# Side-chain replacements in an antibody Fv against eIF5

The target was eukaryotic translation initiation factor 5 (eIF5), in a sequence that may cover only one domain.

Target sequence: MSVNVNRSVSDQSYHYKMPRLIAKVEGKGNEIKTGIVNMVDIAKALNEPPTYPTKYFGCELGAQNQFDVKNDCYIVNGSHEANKLQDMLDGFIKNFFSLS

Starting Fv: VH: EVKLHQSGAELVNPGASVKISCKAPGYPSPIHLMEWVKQRPGHGLEWIGEIILTSGIANYNEKFKDKATFTADTSSNTAYMQLSSLTSDDSAVYYCAKSDFDYWGQGTTVTVSS VL: DIELTQSPSSMYASLGERVTITCKASQDISGELNWFQQKPGKSPKTLIYHADDLADGVPSRFSGSGSGQDYSLIISSLEFEDMGIYYCLQARHQPPTFGGGTKLELK

This is the structural model for those sequences.
């Protein structure tokens, strides 16, 4: 499933098809992790390696990341809601286009 | 082919600071991440940290947090690394790298005189 | 930090010889290990992604294997242009860390 990226930039008719971010929280206690299930598709829409948006989330949330690229596993440690991660990414994309 | 161009070699005194630049070609992508790596002769490679050029958010290896400071100029697509309080241990070749270490700059040699 | 121990630290090998370089991680890195070649005076160049995926343009005599903590780079038949220093890098856990390098010299 894909959605257009939500942007408030200078009316440059953006045709990015970015799927809605899907997150899965797993584990218990100190082992709680959030996997971004469709990070590969999100990164494709951003024209970035999937590690980049994952590292962005880690930096902003102060959380460590884990990767298993062959299994499409892109993890931010801790419990994070998909809509919060989506809002963070949408805000970052919006600021990027306002700078250009 | 991505080409990263770094500033030239530096010969500096102990206790001084140096600022290395790394210019990347412009890409239409929101997350523009740059890695910095140190290479000393006979000591291999060490990750210093990374910066998101478009936001200036940086993540440092704890070993280098008091040595290196990253900045960026988004309009010129250039990352900077400042090394402070230089000692002979800081004499090295410093690289910038992109795309998870798939593309590397040519390296900047820093020599701290005795 | 994850320590990567490369073996040997240096070696001599003859043209046509099979060469094996190992990289042992201090804990499980789930195949998130890359191999690089650095020729004298040059920047590192990626050879192998994710333990066993050959990078584009790298000769098929190069291969990688391993899982968990134990990884190997194999050159099936050494060529003159293979001289240089080989590094492993783990990217499973932050900070990413490099092995100490293996210097390969032809003789």
């Amino acid at each position: 499933m894909s959605v257009n990226v939500n942007r408030s930039v200078s009316d440059q008719s953006y045709h990015y098809k970015m799927p809605r971010l899907i997150a899965k929280v797993e584990g218990k206690g100190n082992e709680i992790k959030t996997g971004i299930v469709n990070m590969v598709d999100i990164a494709k829409a951003l024209n970035e390696p999937p590690t980049y948006p994952t590292k962005y989330f880690g930096c902003e949330l102060g959380a460590q990341n884990q990767f298993d690229v062959k299994n499409d596993c892109y993890i931010v440690n801790g419990s994070h809601e998909a809509n919060k991660l989506q809002d963070m990414l949408d805000g970052f994309i919006k600021n990027f286009f306002s700078l250009s | 082919e991505v080409k990263l161009h770094q500033s030239g070699a530096e010969l500096v005194n102990p206790g001084a600071s140096v600022k290395i630049s790394c210019k990347a070609p412009g890409y239409p992508s929101p997350i523009h991440l740059m890695e910095w790596v140190k290479q000393r002769p006979g000591h291999g490679l060490e990750w210093i940290g990374e910066i998101i050029l478009t936001s200036g958010i940086a993540n440092y290896n704890e070993k280098f947090k008091d040595k290196a400071t990253f900045t960026a100029d988004t309009s010129s697509n250039t990352a900077y690394m400042q090394l402070s309080s230089l000692t002979s241990d800081d004499s090295a070749v410093y690289y910038c790298a992109k795309s998870d270490f798939d593309y590397w700059g040519q390296g900047t040699t820093v020599t701290v005189s005795s | 930090d994850i320590e990567l121990t490369q073996s040997p630290s240096s070696m001599y090998a003859s043209l046509g010889e099979r060469v094996t370089i190992t990289c042992k991680a201090s804990q499980d890195i789930s195949g998130e290990l890359n191999w690089f070649q650095q020729k004298p005076g040059k920047s590192p160049k990626t050879l192998i992604y994710h333990a066993d995926d050959l990078a584009d343009g790298v000769p098929s005599r190069f291969s990688g294997s391993g899982s968990g903590q134990d990884y190997s780079l194999i050159i099936s038949s050494l060529e003159f242009e293979d001289m240089g220093i080989y590094y492993c890098l783990q990217a499973r856990h932050q900070p990413p860390t490099f092995g100490g390098g293996t210097k390969l010299e032809l003789k």

The site combined a helical face, including target Y52, K55, Y56, F92 and F96, with the nearby loop residue E48 and a strand-and-loop stretch from A63 to K70. Numbering is sequential along each chain, not an antibody scheme. All structures and binding changes were computed, and none was measured in the lab. Each design was compared with the parent sequence, meaning the best one up to that point.

Design 1. The replacement was K to R at heavy-chain position 98, in CDR-H3, where lysine only grazed target Y52. In a word, predicted binding was better, and this became the parent sequence. Arginine was equally peripheral, but heavy-chain S99 gained packing against target Y52 and a hydrogen bond to K55. The benefit was probably indirect, through the loop's shape.

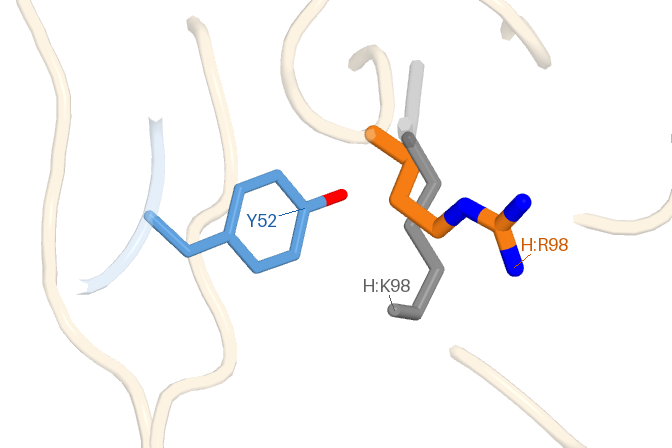
Heavy-chain K to R at position 98, with the old side chain gray, the new one orange and target Y52 blue. In every panel, a dashed line is a polar contact in that particular model; the description keeps to bonds found in a majority of the models.

Design 2. Heavy-chain I31, in CDR-H1, packed against target E48, Y52, P53, Y56 and F92, and its backbone hydrogen-bonded to E48. With I to A at position 31, predicted affinity worsened sharply. The variant could not be placed reliably on the target. A methyl group was presumably too small to fill this largely aromatic pocket.

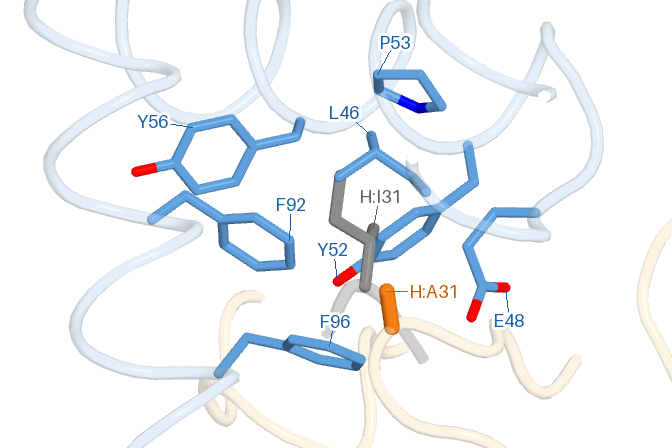
Heavy-chain I to A at position 31, with target E48, Y52, P53, Y56 and F92.

Design 3. Light-chain R92, in CDR-L3, lay against target F67 and hydrogen-bonded to its backbone, partly through its own main chain. When R to T was made at position 92, modelled binding went down. Threonine kept a hydrogen bond to F67 but lost the packing and main-chain pairing, and light-chain Q94 lost its bond to target N65. Arginine may have held the loop along the target strand.

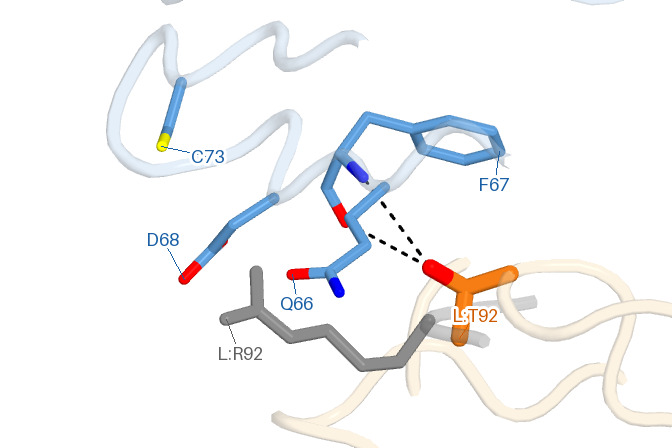
Light-chain R to T at position 92, with target Q66, F67 and D68.

Design 4. In the same loop, light-chain Q94 touched target Q64 and hydrogen-bonded to the N65 backbone. The variant with Q to L at position 94 was expected to bind far less tightly than the parent sequence. No dependable binding arrangement emerged. Leucine has no amide, which likely left it unsuited to this polar edge.

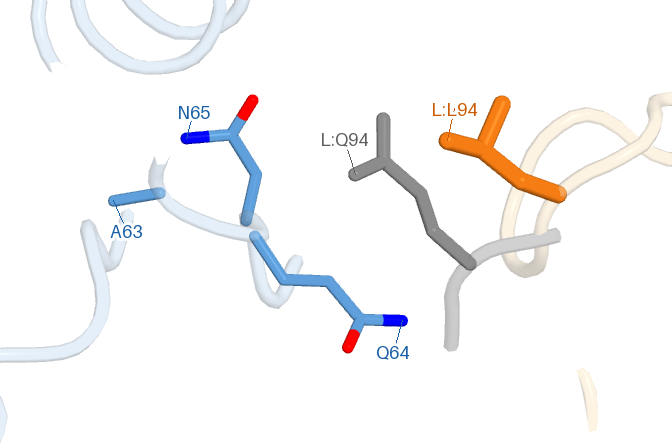
Light-chain Q to L at position 94, with target A63, Q64 and N65.

Design 5. Light-chain E32, in CDR-L1, packed against target F67, D68 and V69 and hydrogen-bonded to the V69 backbone, despite the like charge of D68. For E to D at position 32, the prediction was much worse. The complex was too uncertain to read contacts from. The shorter side chain may have held its charge less favorably beside D68.

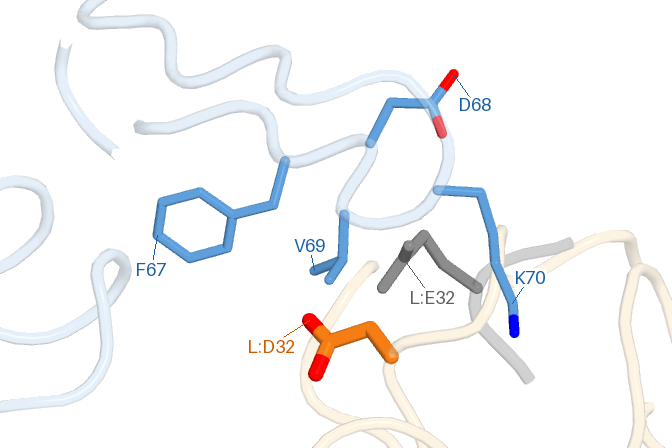
Light-chain E to D at position 32, with target F67, D68, V69 and K70.

Design 6. Next came E to L at light-chain position 32, replacing the same glutamate beside target D68 and V69. Computed affinity fell steeply. Again the Fv found no convincing position. Leucine removed the like charge but could not hydrogen-bond to the V69 backbone, which was probably the greater loss.

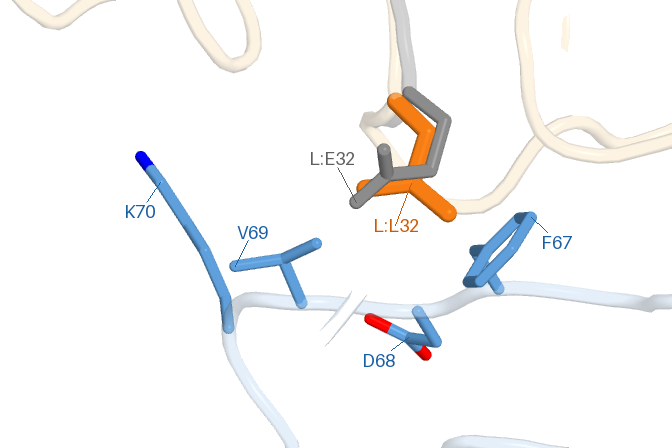
Light-chain E to L at position 32, laid onto the earlier design's pose, with target F67, D68, V69 and K70.

Design 7. Heavy-chain P28, in CDR-H1, had no consistent contact with the target. With P to T at position 28, predicted binding went up greatly, and the replacement was carried forward. Threonine only brushed target F96, too little to explain the gain. Removing proline's backbone constraint may have let the loop settle better.

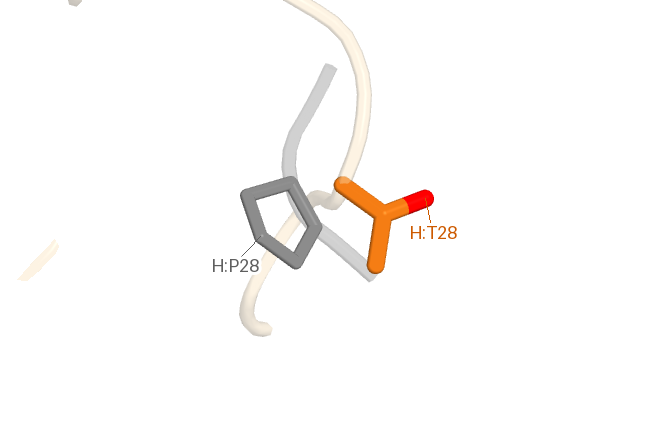
Heavy-chain P to T at position 28, with no target residue close enough to draw.

Design 8. Its neighbor, heavy-chain Y27, also lacked a lasting target contact. The variant with Y to I at position 27 was expected to bind less tightly than the parent sequence. Isoleucine made marginal contact with target F96, which did not account for the decline. The tyrosine ring possibly supported CDR-H1 internally.

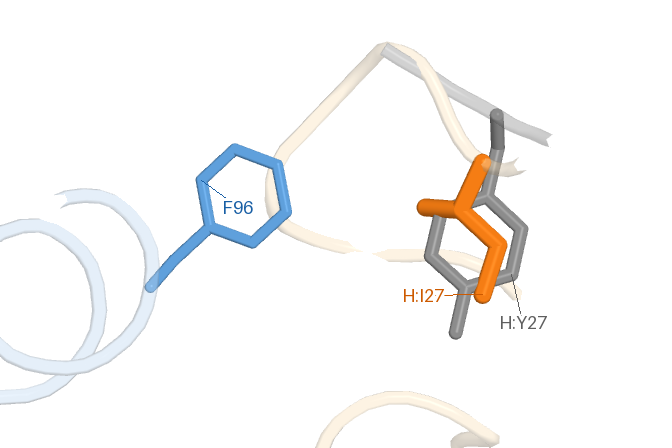
Heavy-chain Y to I at position 27, with target F96.

Design 9. R to F at light-chain position 92 replaced the arginine that packed and hydrogen-bonded at target F67. The predicted result was worse. Phenylalanine packed against target F67 and D68, while light-chain S30 gained a bond to D68 and heavy-chain P30 reached target I93. However, the hydrogen bonds to F67 disappeared, as did one from light-chain H50 to target K70. As with threonine, the lost main-chain pairing seemed to matter.

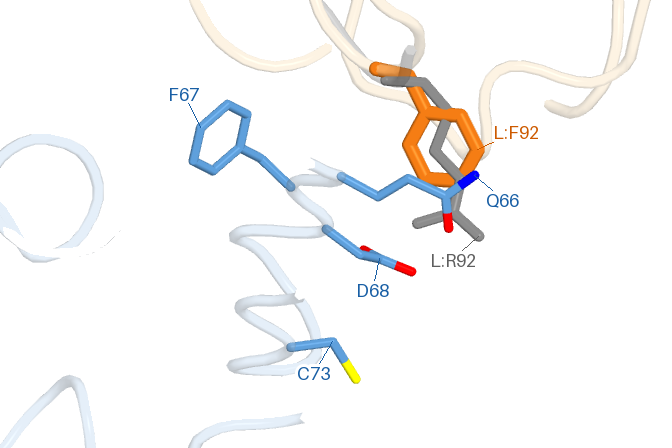
Light-chain R to F at position 92, with target Q66, F67 and D68.

Design 10. Heavy-chain H32, in CDR-H1, made no regular contact with the target. After H to E at position 32, modelled affinity worsened greatly. Glutamate made none either, but hydrogen bonds were lost from heavy-chain S29 to target E48 and from heavy-chain S99 to target Y52. The new charge may have unsettled both loops.

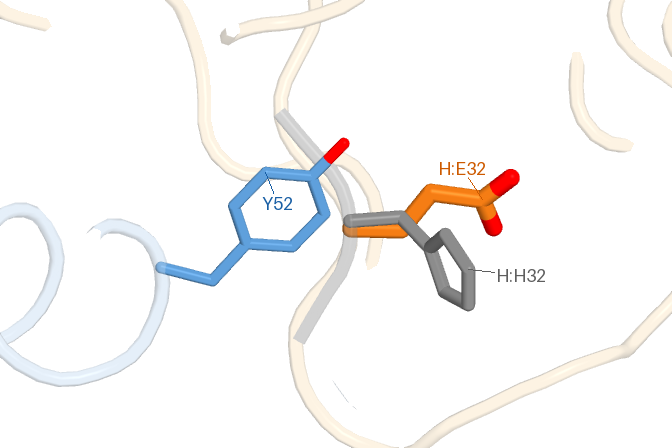
Heavy-chain H to E at position 32, with target Y52.

Design 11. I to F at heavy-chain position 31 replaced the isoleucine lodged among target E48, Y52, P53, Y56 and F92. Predicted binding went far down. The ring additionally reached target L46 and L89, but the backbone bond to E48 vanished. Heavy-chain S29 and I57 and light-chain H50 also lost contacts. Taken with alanine, this suggested a pocket sized for isoleucine, where extra bulk shifted the Fv.

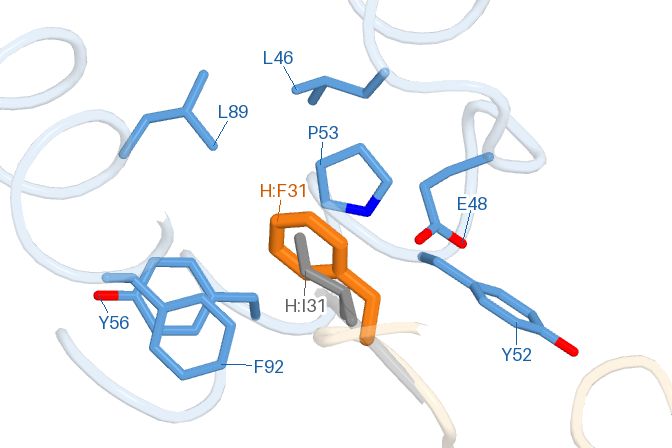
Heavy-chain I to F at position 31, with target L46, E48, Y52, P53, Y56, L89 and F92.

Design 12. Heavy-chain P30, in CDR-H1, rested on target F92 and F96. The variant with P to T at position 30 was expected to bind more weakly than the parent sequence. Threonine kept those contacts and added a backbone hydrogen bond to target E48, but heavy-chain S29 stopped packing there. Proline's rigid, nonpolar ring probably suited the aromatic patch better.

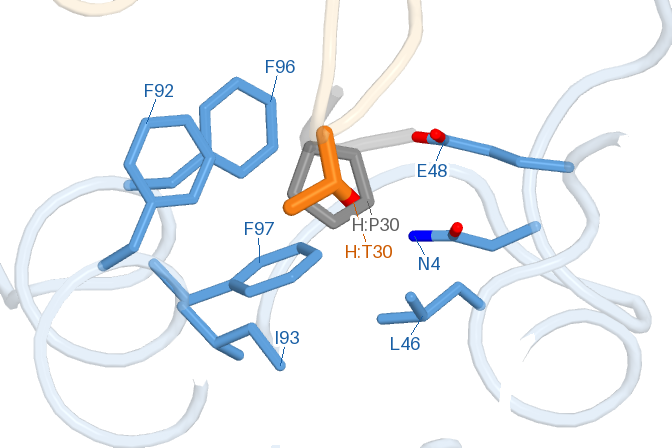
Heavy-chain P to T at position 30, with target E48, F92 and F96.

Design 13. E to N at light-chain position 32 replaced the glutamate lying along target F67, D68 and V69. The prediction, in short, was worse. Asparagine kept the V69 backbone bond and hydrogen-bonded to D68, which also gained a salt bridge from light-chain R92. Packing on F67 and V69 was lost. A neutral amide apparently cost less than aspartate or leucine, but lacked glutamate's reach.

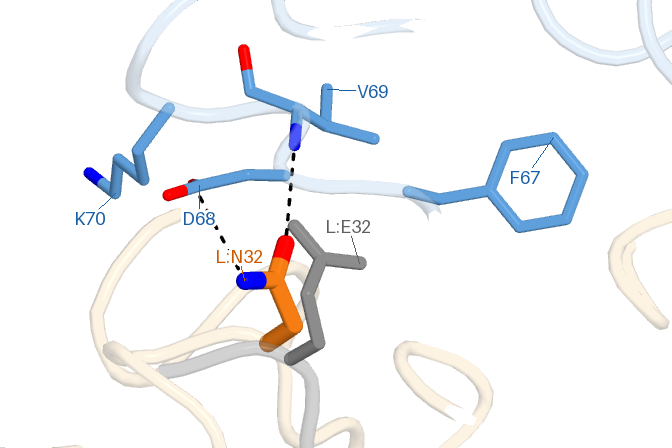
Light-chain E to N at position 32, with target F67, D68, V69 and K70.

Design 14. Light-chain P96, in CDR-L3, did not consistently reach the target. With P to F at position 96, predicted affinity improved, giving a new parent sequence. The ring packed against target K55 and F67, likely filling vacant space. Heavy-chain E50 gained packing on K55, and heavy-chain N59 engaged target C59 and the A63 backbone, although light-chain R92 gave up a bond to F67.

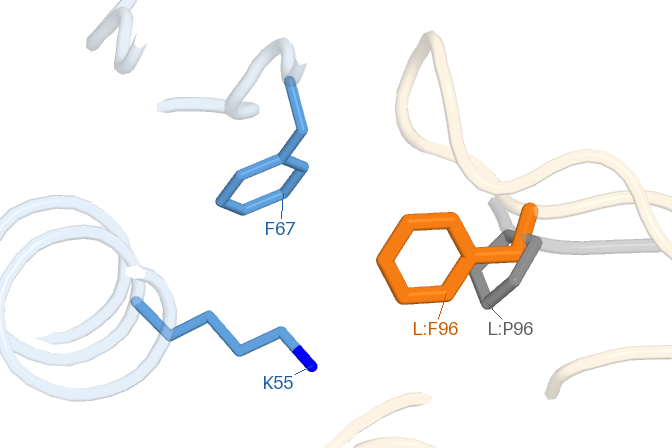
Light-chain P to F at position 96, with target K55 and F67.

Design 15. Heavy-chain I57, in CDR-H2, packed against target C59 and E60. When I to G was made at position 57, computed binding went up, and the replacement was kept. Glycine hardly met either residue, but heavy-chain S55 gained a hydrogen bond to target E60, heavy-chain T54 packed on target F92, and light-chain Q94 on target F67. Less bulk may have allowed a closer fit.

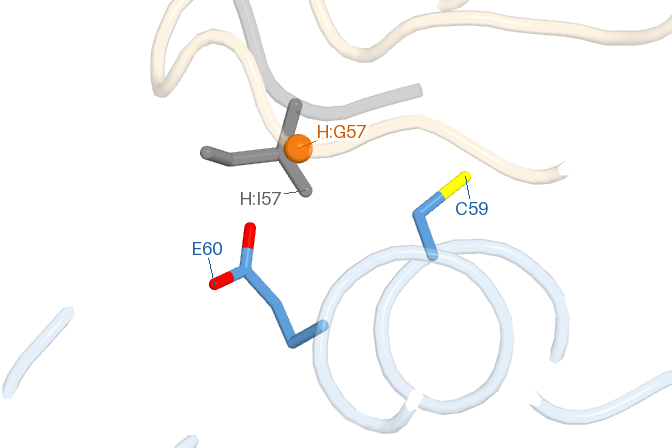
Heavy-chain I to G at position 57, with target C59 and E60.

Design 15 was the best overall, with a confidently modelled interface and far better predicted binding than the start. It carried heavy-chain T28, G57 and R98 with light-chain F96.

Final Fv: VH: EVKLHQSGAELVNPGASVKISCKAPGYTSPIHLMEWVKQRPGHGLEWIGEIILTSGGANYNEKFKDKATFTADTSSNTAYMQLSSLTSDDSAVYYCARSDFDYWGQGTTVTVSS VL: DIELTQSPSSMYASLGERVTITCKASQDISGELNWFQQKPGKSPKTLIYHADDLADGVPSRFSGSGSGQDYSLIISSLEFEDMGIYYCLQARHQPFTFGGGTKLELK

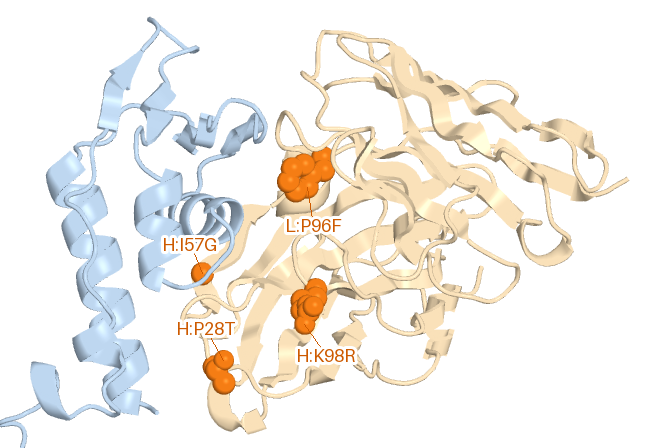
The final complex, with the target pale blue, the binder pale orange and side chains that differ from the start as orange spheres.

On the target's helical face, the predictions favored a medium-sized branched hydrophobe at heavy-chain 31 and proline at heavy-chain 30. Target K55 was held by acidic heavy-chain E35, E50 and D100, none of them varied, and an aromatic at light-chain 96 suited the space beside it. Along the target strand, the predictions favored long polar side chains: light-chain E32, R92 and Q94. Heavy-chain T28, G57 and R98 were preferred despite little direct contact. They argued against shrinking or enlarging heavy-chain I31, shortening light-chain E32, putting hydrophobes at those polar light-chain positions, introducing an acid at heavy-chain 32, or giving up the ring of heavy-chain Y27.